The target is a DNA-binding protein from Chromobacterium, and the sequence shown may be only one domain of it.

Target sequence: MTYPTKCQYTVRPTLSTDEFAKAVGLRSPSIRKSYSRKGHALGIQPIKLPNGKLRWPLDKIEQLLTGAQQ

The binder is an antibody Fv, a heavy and a light variable domain, each numbered sequentially from its first residue.

Starting design: VH: QVQLVESGGGLIQPGGSLRLSCAASGFPIRNLAMSWVRQAPGKGLEWVSVISHDGSTQYADSVKGRFTISRDNSKNTLYLQMNSLRAEDTAVYYCARDLPGRPALRYWGQGTLVTVSS VL: QSALTQPPSASGSPGQSVTISCTGTSSDIGGSNSVSWYQQHPGKAPKLMIYEVSYRPSGVPDRFSGSKSGNTASLTVSGLQAEDEADYYCSSGASGTYVLVFGGGTKLTVL

Computed backbone of the complex, before any changes:
Amino acid sequence: MTYPTKCQYTVRPTLSTDEFAKAVGLRSPSIRKSYSRKGHALGIQPIKLPNGKLRWPLDKIEQLLTGAQQ
Amino acid sequence: QVQLVESGGGLIQPGGSLRLSCAASGFPIRNLAMSWVRQAPGKGLEWVSVISHDGSTQYADSVKGRFTISRDNSKNTLYLQMNSLRAEDTAVYYCARDLPGRPALRYWGQGTLVTVSS
Amino acid sequence: QSALTQPPSASGSPGQSVTISCTGTSSDIGGSNSVSWYQQHPGKAPKLMIYEVSYRPSGVPDRFSGSKSGNTASLTVSGLQAEDEADYYCSSGASGTYVLVFGGGTKLTVL
């Protein structure tokens, strides 16, 4: 059986840096500074888009916030 | 595990007041939007109110001026103060937590029944 | 005004597919990606099945899918099972806010 040709891949939902910062109670510049220095913020690695904007995986942020799946 | 447990429902006469509580565990309520949603017996879902991480609030037109949403971050508890109650406020009241950054109610409590009847 | 319109009922046989529609305005549906779907069994709290038009939260089977076209969002339930018999509600959020509006609900019957 070959891989399905329909869109079976779920595009991973992501947040902007501003949305991530709001969810975790930080300021956006603090998130960006952590990324610049460490490649991540709060242990979460973003996806960097071709236009330079960062996208933060929602599932990882949810796991962080709930503590249930860390 | 995330848990939301509502309490404070009951039978009350029109014009009365009740305060609903929603005890949250498994996440701190400070960082996320929390909502109240109600459902009259045999009817659909009706959004009532939300409080955002920054403390800003919004209300359905049907409850503005009568209901107040609030939270106590030290007790990890959401509240709904309901004043000037009317028969049409009779419903099961759910508290719910949004996904981060999205107006989508990921976790719900079991609900608490409010009956407004003379 | 700003109510979302759903058919009051839908039905299908086990193993079939059923699509439930949710029609709003351009501000509710057409121009918004903040569309969600909830399943509610009798006496139970609603459960989030789909958010942001087409994403499933963890624990929701892949036979539940969502889409939109114009001002109509759709929930498709494939491979119908008896436990899919429930009420289904769509919702929409205003852009940049957590204010929600719900559809009137659809009772799905599995024949």

The site combines two target helices with a nearby loop. One helix offers Glu19, Lys22 and Ala23; the other offers Ile61, Glu62, Leu65 and Thr66. The loop includes Val11, Pro13 and Thr14. It is a mixed surface, with greasy patches set among charged residues. In the starting design, the heavy chain covered the helices, largely through CDR-H3, the third of its binding loops, while light Tyr51 and Tyr55 rested on the target loop.

Every structure and outcome here was computed; no laboratory affinity measurement supports any of them. Each step below was judged against the current lead, the best-ranked design up to that point.

## Step 1: heavy P100G

Heavy Pro100 sits in CDR-H3, where its compact, nonpolar ring lay against target Ile61 and Leu65. The substitution P100G replaced that ring with a single hydrogen.

The calculation strongly disfavored the change, so the starting design remained the current lead. The model no longer settled on a dependable placement for Gly100, and no new contacts can be read from it. A likely reason is the loss of nonpolar surface facing Ile61 and Leu65, since glycine has no side chain to offer.

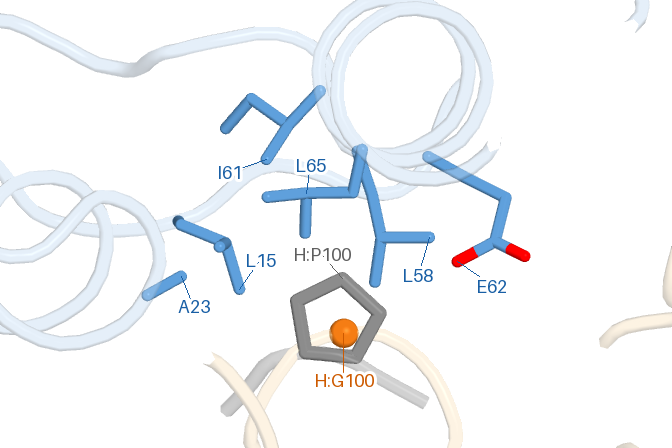
Heavy P100G laid onto the earlier design's pose, with the old side chain in gray, the new residue in orange and target residues including Ile61 and Leu65 in blue. These views use one predicted model apiece and draw its polar contacts as dashes; the description keeps to bonds found in a majority of the models.

## Step 2: heavy G101L

The next residue in CDR-H3, heavy Gly101, only grazed target Leu15 and Glu19. The substitution G101L put a branched, nonpolar side chain there.

It scored below the current lead, which stayed as it was. No reliable placement emerged for Leu101, so the contacts do not explain the result. The step does suggest that added greasy bulk is not enough at this position.

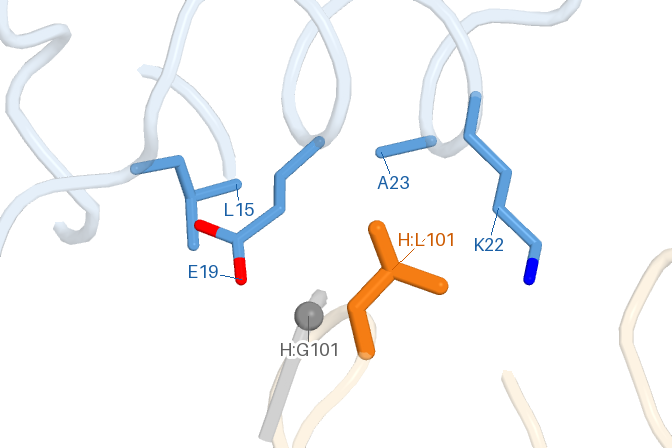
Heavy G101L beside target Leu15, Glu19, Lys22 and Ala23.

## Step 3: heavy G101H

The same glycine, still grazing target Leu15 and Glu19, was changed to histidine, whose ring is both aromatic and polar.

This substitution was favored by the calculation, and G101H was carried forward. His101 lay against Leu15, Glu19 and Lys22, and its side chain hydrogen-bonded to the backbone of Glu19. There were exchanges elsewhere: heavy Pro100 gave up Ile61 for Leu58, and heavy Arg102 lost its salt bridge with Glu19. The likely gain is a side chain that could both cover the surface and form a polar contact, which glycine's could not.

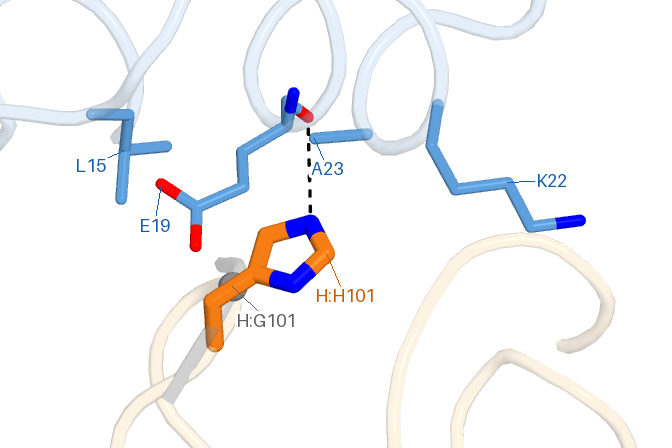
Heavy G101H beside target Leu15, Glu19, Lys22 and Ala23.

## Step 4: heavy H53Q + P100L + Y107D

Three heavy-chain substitutions were made together. His53, in CDR-H2, touched target Lys22. Pro100 lay against Leu58 and Leu65, and Tyr107, at the far end of CDR-H3, covered Thr66. They became glutamine, leucine and aspartate.

The trio was predicted to be severely damaging, and the current lead was kept. None of the three new residues had a dependable placement, so the contacts cannot show which substitution did the harm. Leucine is nonpolar, as proline is, but its effect at position 100 cannot be separated from the other two.

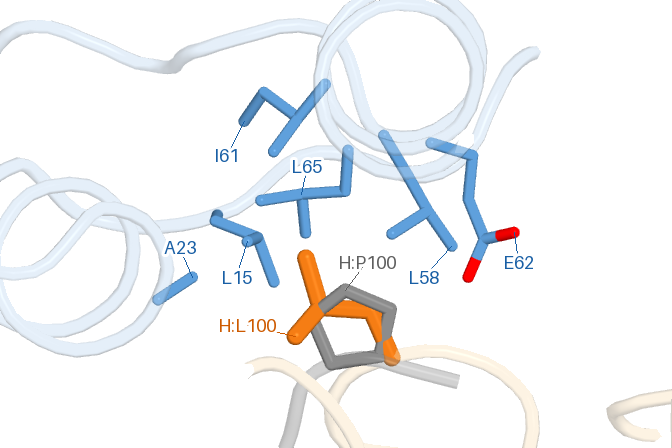
Heavy P100L, one of the three substitutions, near target Leu58, Ile61, Glu62 and Leu65.

## Step 5: heavy D98N

Heavy Asp98 lies in CDR-H3 but had no steady contact with the target. D98N kept nearly the same size and removed the negative charge.

The calculation placed the new design above the current lead, and D98N joined G101H in it. Asn98 made no steady contact either, so the interface does not explain the gain.

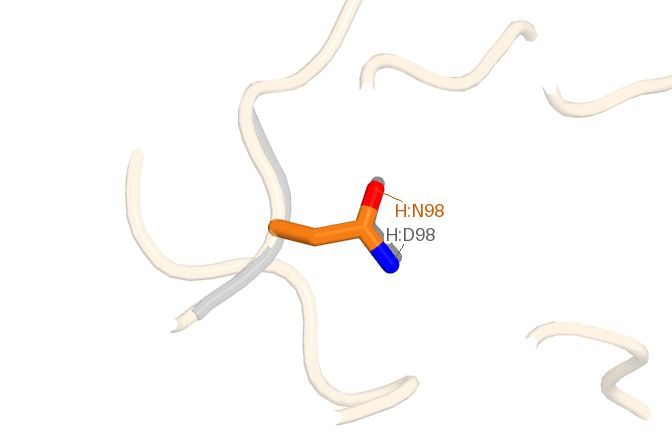
Heavy D98N, with no target residue close enough to be drawn.

## Step 6: heavy R102Y

Heavy Arg102, late in CDR-H3, used its side chain to hydrogen-bond to the backbone of target Thr14. R102Y exchanged its long, positively charged side chain for a neutral aromatic one.

Binding was predicted to weaken greatly, and the lead did not change. Yet Tyr102 kept the hydrogen bond to Thr14 and also touched Pro13, Leu15 and Leu58. Around it, Pro100 lost Leu65, while His101 lost Lys22 and exchanged its bond to the Glu19 backbone for one to the Glu19 side chain. More contacts at position 102 therefore did not mean a better design. The missing positive charge, in a region that includes acidic Glu19, is a plausible cause.

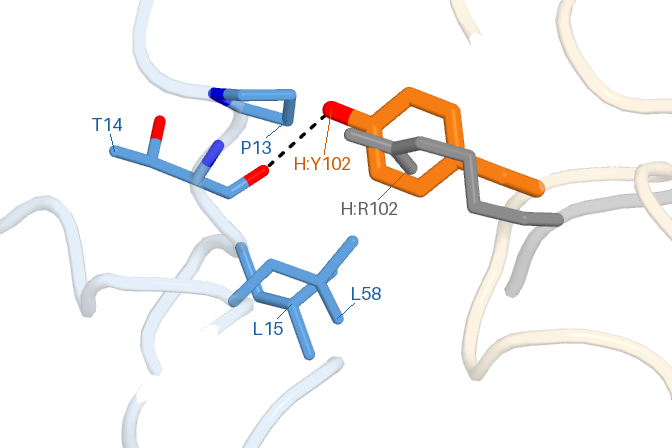
Heavy R102Y beside target Pro13, Thr14, Leu15 and Leu58.

## Step 7: heavy N31R + L32F + H101M

Two of these substitutions fell in CDR-H1. There, Asn31 touched target Ala23, and Leu32 touched Ala23 and Leu65. The third changed His101, which lay against Leu15, Glu19 and Lys22 and hydrogen-bonded to the Glu19 backbone.

Together they were predicted to be advantageous, and all three were carried forward, with Met101 replacing His101. The binder's pose shifted. Arg31 lay against Leu65 and hydrogen-bonded to its backbone, Phe32 covered Leu65 and Thr66, and Met101 reached Leu15, Glu19, Lys22 and Ala23. Phe27 now touched Thr66, His53 hydrogen-bonded to the Lys22 backbone, and Arg97 hydrogen-bonded to Thr66. In exchange, Leu99 lost Glu62 and Tyr107 lost Thr66. Broader nonpolar coverage may have helped, but the credit cannot be divided among the three.

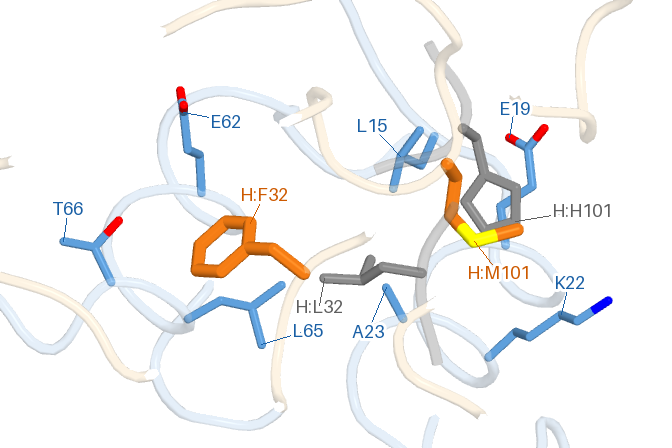
Heavy L32F and H101M among target residues including Glu19, Ala23, Leu65 and Thr66.

## Step 8: heavy F27Y

Heavy Phe27, at the start of CDR-H1, lay against target Thr66. F27Y kept the aromatic ring and added a hydroxyl group.

The substitution was predicted to be tolerated, with essentially no change in rank, and Phe27 stayed in the lead. Tyr27 kept the contact with Thr66. The shared aromatic ring probably accounts for the similarity.

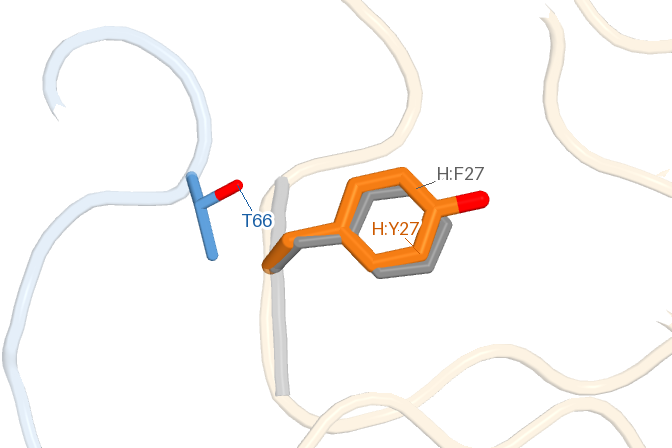
Heavy F27Y beside target Thr66.

## Step 9: heavy H53T + heavy M101G + light G93S

This step joined three substitutions across both chains. Heavy His53 touched target Lys22 and hydrogen-bonded to its backbone. Heavy Met101 covered Leu15, Glu19, Lys22 and Ala23. Light Gly93, in CDR-L3, had no steady target contact.

The combination scored far below the current lead and was set aside. None of the new residues made a steady contact, and Pro100 also lost Leu58. Shorter side chains at heavy 53 and 101 probably left part of the helix surface uncovered, though this step alone cannot apportion the damage.

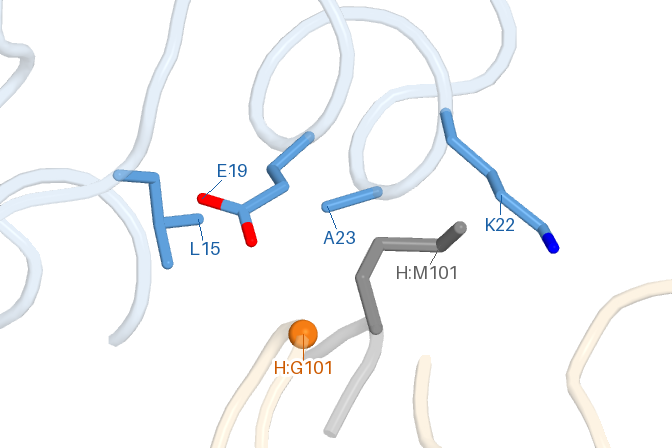
Heavy M101G, one of the three substitutions, near target Leu15, Glu19, Lys22 and Ala23.

## Step 10: heavy F27N + F32V + M101Q

Three heavy-chain positions changed at once. Phe27 touched target Thr66, Phe32 covered Leu65 and Thr66, and Met101 lay against Leu15, Glu19, Lys22 and Ala23. Asparagine, valine and glutamine took their places.

The set was expected to hurt binding badly, and the lead was retained. Asn27 still touched Thr66, but Val32 only brushed Leu65. Gln101 kept all its predecessor's contacts except Ala23, and Arg31 lost its hydrogen bond to the Leu65 backbone. Reduced nonpolar coverage is a reasonable suspect, but no single substitution can be blamed.

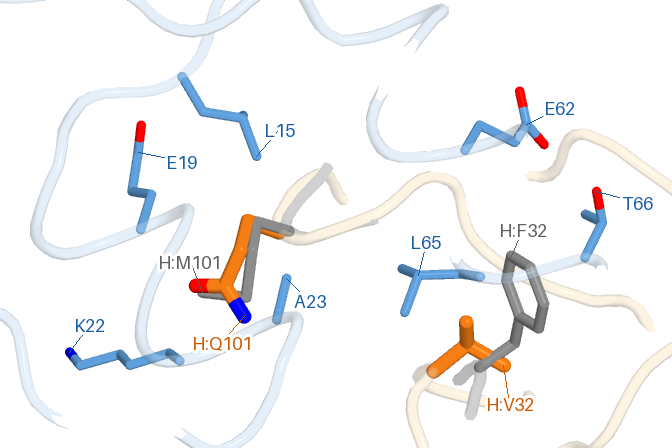
Heavy F32V and M101Q among target residues including Glu19, Ala23, Leu65 and Thr66.

## Step 11: heavy P100H

In the current lead, heavy Pro100 lay against target Leu58, Ile61, Glu62 and Leu65. P100H substituted a larger, polar ring.

The calculation disfavored it by a wide margin, and proline stayed. His100 did gain hydrogen bonds to Glu62, one through its backbone and one through its side chain, and it touched Ala23 and Leu65. Leu99 also met Glu62. However, the contacts with Leu58 and Ile61 were gone. Losing that nonpolar coverage may have outweighed the new polar contacts, a reading that also fits P100G.

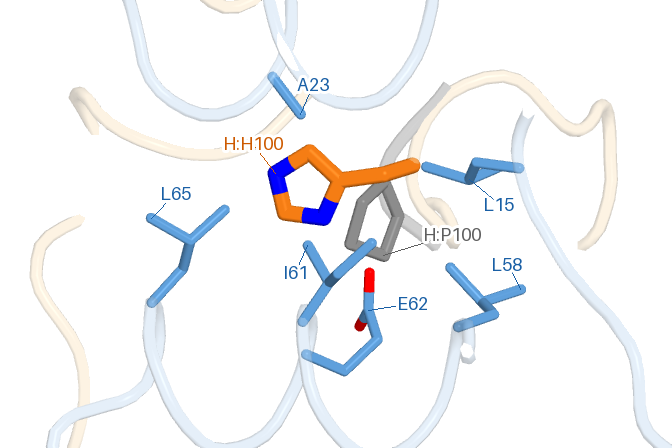
Heavy P100H beside target Ala23, Leu58, Ile61, Glu62 and Leu65.

## Step 12: heavy M101G

Heavy Met101, spread over target Leu15, Glu19, Lys22 and Ala23, was changed to glycine on its own.

The single substitution was predicted to weaken binding, though less severely than the combination containing it in step 9. Met101 was kept. Gly101 had no steady contact, and Arg102's new contact with Leu15 did not make up for it. The likely cause is the loss of the long nonpolar side chain. The larger drop in step 9 must then involve H53T, light G93S or their combined effect.

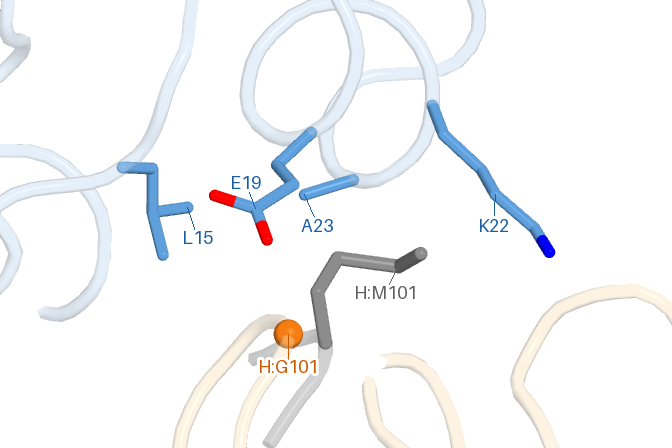
Heavy M101G beside target Leu15, Glu19, Lys22 and Ala23.

## Step 13: heavy R102P

In the current lead, heavy Arg102 hydrogen-bonded to the backbone of target Thr14 and formed a salt bridge with Glu19, despite lying close to the like-charged Arg55. R102P replaced it with a short, uncharged ring.

The substitution was predicted to be highly damaging, so arginine remained. Pro102 touched only Leu58. Heavy Pro28 gained Thr66 and light Tyr51 gained Leu58, but Arg97 lost its hydrogen bond to Thr66. Proline cannot supply the positive charge that paired with Glu19, the same deficit suspected for R102Y.

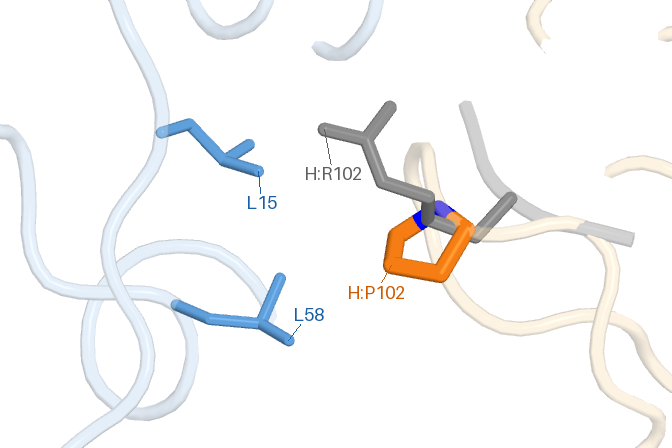
Heavy R102P, with the old binder laid onto the new pose, near target Leu15 and Leu58.

## Step 14: heavy P28I

Heavy Pro28, in CDR-H1, made only slight contact with target Leu65 and Thr66. P28I introduced a more flexible nonpolar side chain.

The result was nearly level with the current lead, and Pro28 was retained. Ile28 had no steady contact, and neighboring Arg31 lost both its hydrogen bond to the Leu65 backbone and its contact with that residue. The contacts do not explain why these losses carried so little predicted cost.

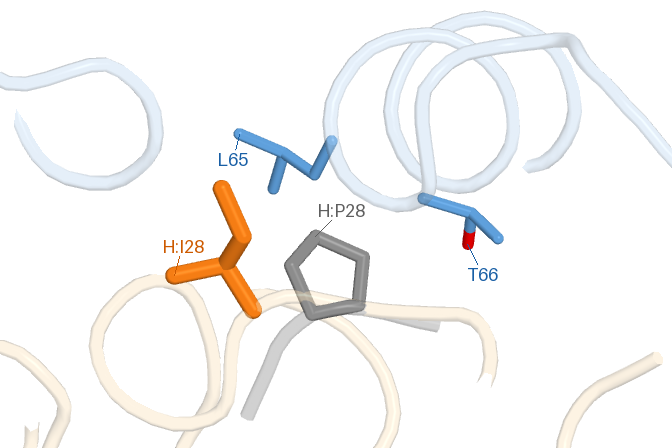
Heavy P28I near target Leu65 and Thr66.

## Step 15: heavy R97M

Heavy Arg97, at the base of CDR-H3, formed a salt bridge with target Glu62 and hydrogen-bonded to Thr66. R97M kept a long side chain but removed its charge.

The calculation disfavored the substitution, and Arg97 was kept. Met97 made only marginal contact with Glu62, while Pro28 gained Thr66. Methionine cannot form a salt bridge with Glu62, which probably explains the decline.

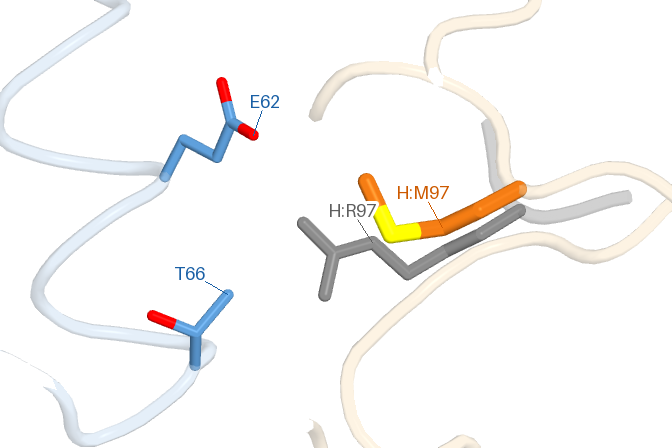
Heavy R97M beside target Glu62 and Thr66.

## The final design

The last current lead was the one established in step 7. It carried heavy N31R, L32F, D98N and G101M, with the light chain unchanged, and was predicted to be far better than the starting design.

Final design: VH: QVQLVESGGGLIQPGGSLRLSCAASGFPIRRFAMSWVRQAPGKGLEWVSVISHDGSTQYADSVKGRFTISRDNSKNTLYLQMNSLRAEDTAVYYCARNLPMRPALRYWGQGTLVTVSS VL: QSALTQPPSASGSPGQSVTISCTGTSSDIGGSNSVSWYQQHPGKAPKLMIYEVSYRPSGVPDRFSGSKSGNTASLTVSGLQAEDEADYYCSSGASGTYVLVFGGGTKLTVL

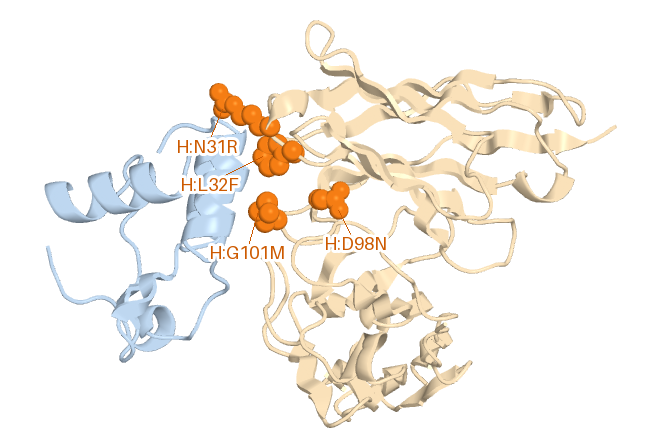
The whole final complex, with the target in pale blue, the binder in pale orange and the side chains that differ from the start as orange spheres.

## What this target wants from a binder

The predictions favor a heavy-chain interface that joins nonpolar coverage to well-placed positive charge. At heavy 100, proline suits the patch formed by target Leu58, Ile61 and Leu65. Glycine and histidine were each strongly disfavored there, while leucine was tried only in a losing combination.

Heavy 97 and 102 call for arginine, facing target Glu62 and Glu19 respectively. Neutral replacements were disfavored at both, even when tyrosine at 102 gained contacts.

Heavy 101 needs a side chain that reaches across Leu15, Glu19 and Lys22. Histidine improved on glycine, and methionine outperformed glycine in the later lead. Leucine did not help, so size alone is a poor guide, and glutamine was never tested by itself.

In CDR-H1, Arg31 and Phe32 belong to the best design, but they arrived with Met101, so their separate value is unknown. An aromatic residue suits heavy 27, where phenylalanine and tyrosine ranked alike. Heavy 28 tolerated isoleucine. His53 contacts Lys22, but it was replaced only in combinations, so its importance is likely rather than shown. Asn98 was favored over aspartate for reasons the contacts do not reveal. Light Tyr51 and Tyr55 cover the target loop but were never varied.

The main things to avoid are removing the arginine charges opposite the target's glutamates, giving up proline's nonpolar contact at heavy 100, and leaving heavy 101 without a side chain. Contact counting is also unsafe: in these predictions, some substitutions gained contacts and still ranked far lower.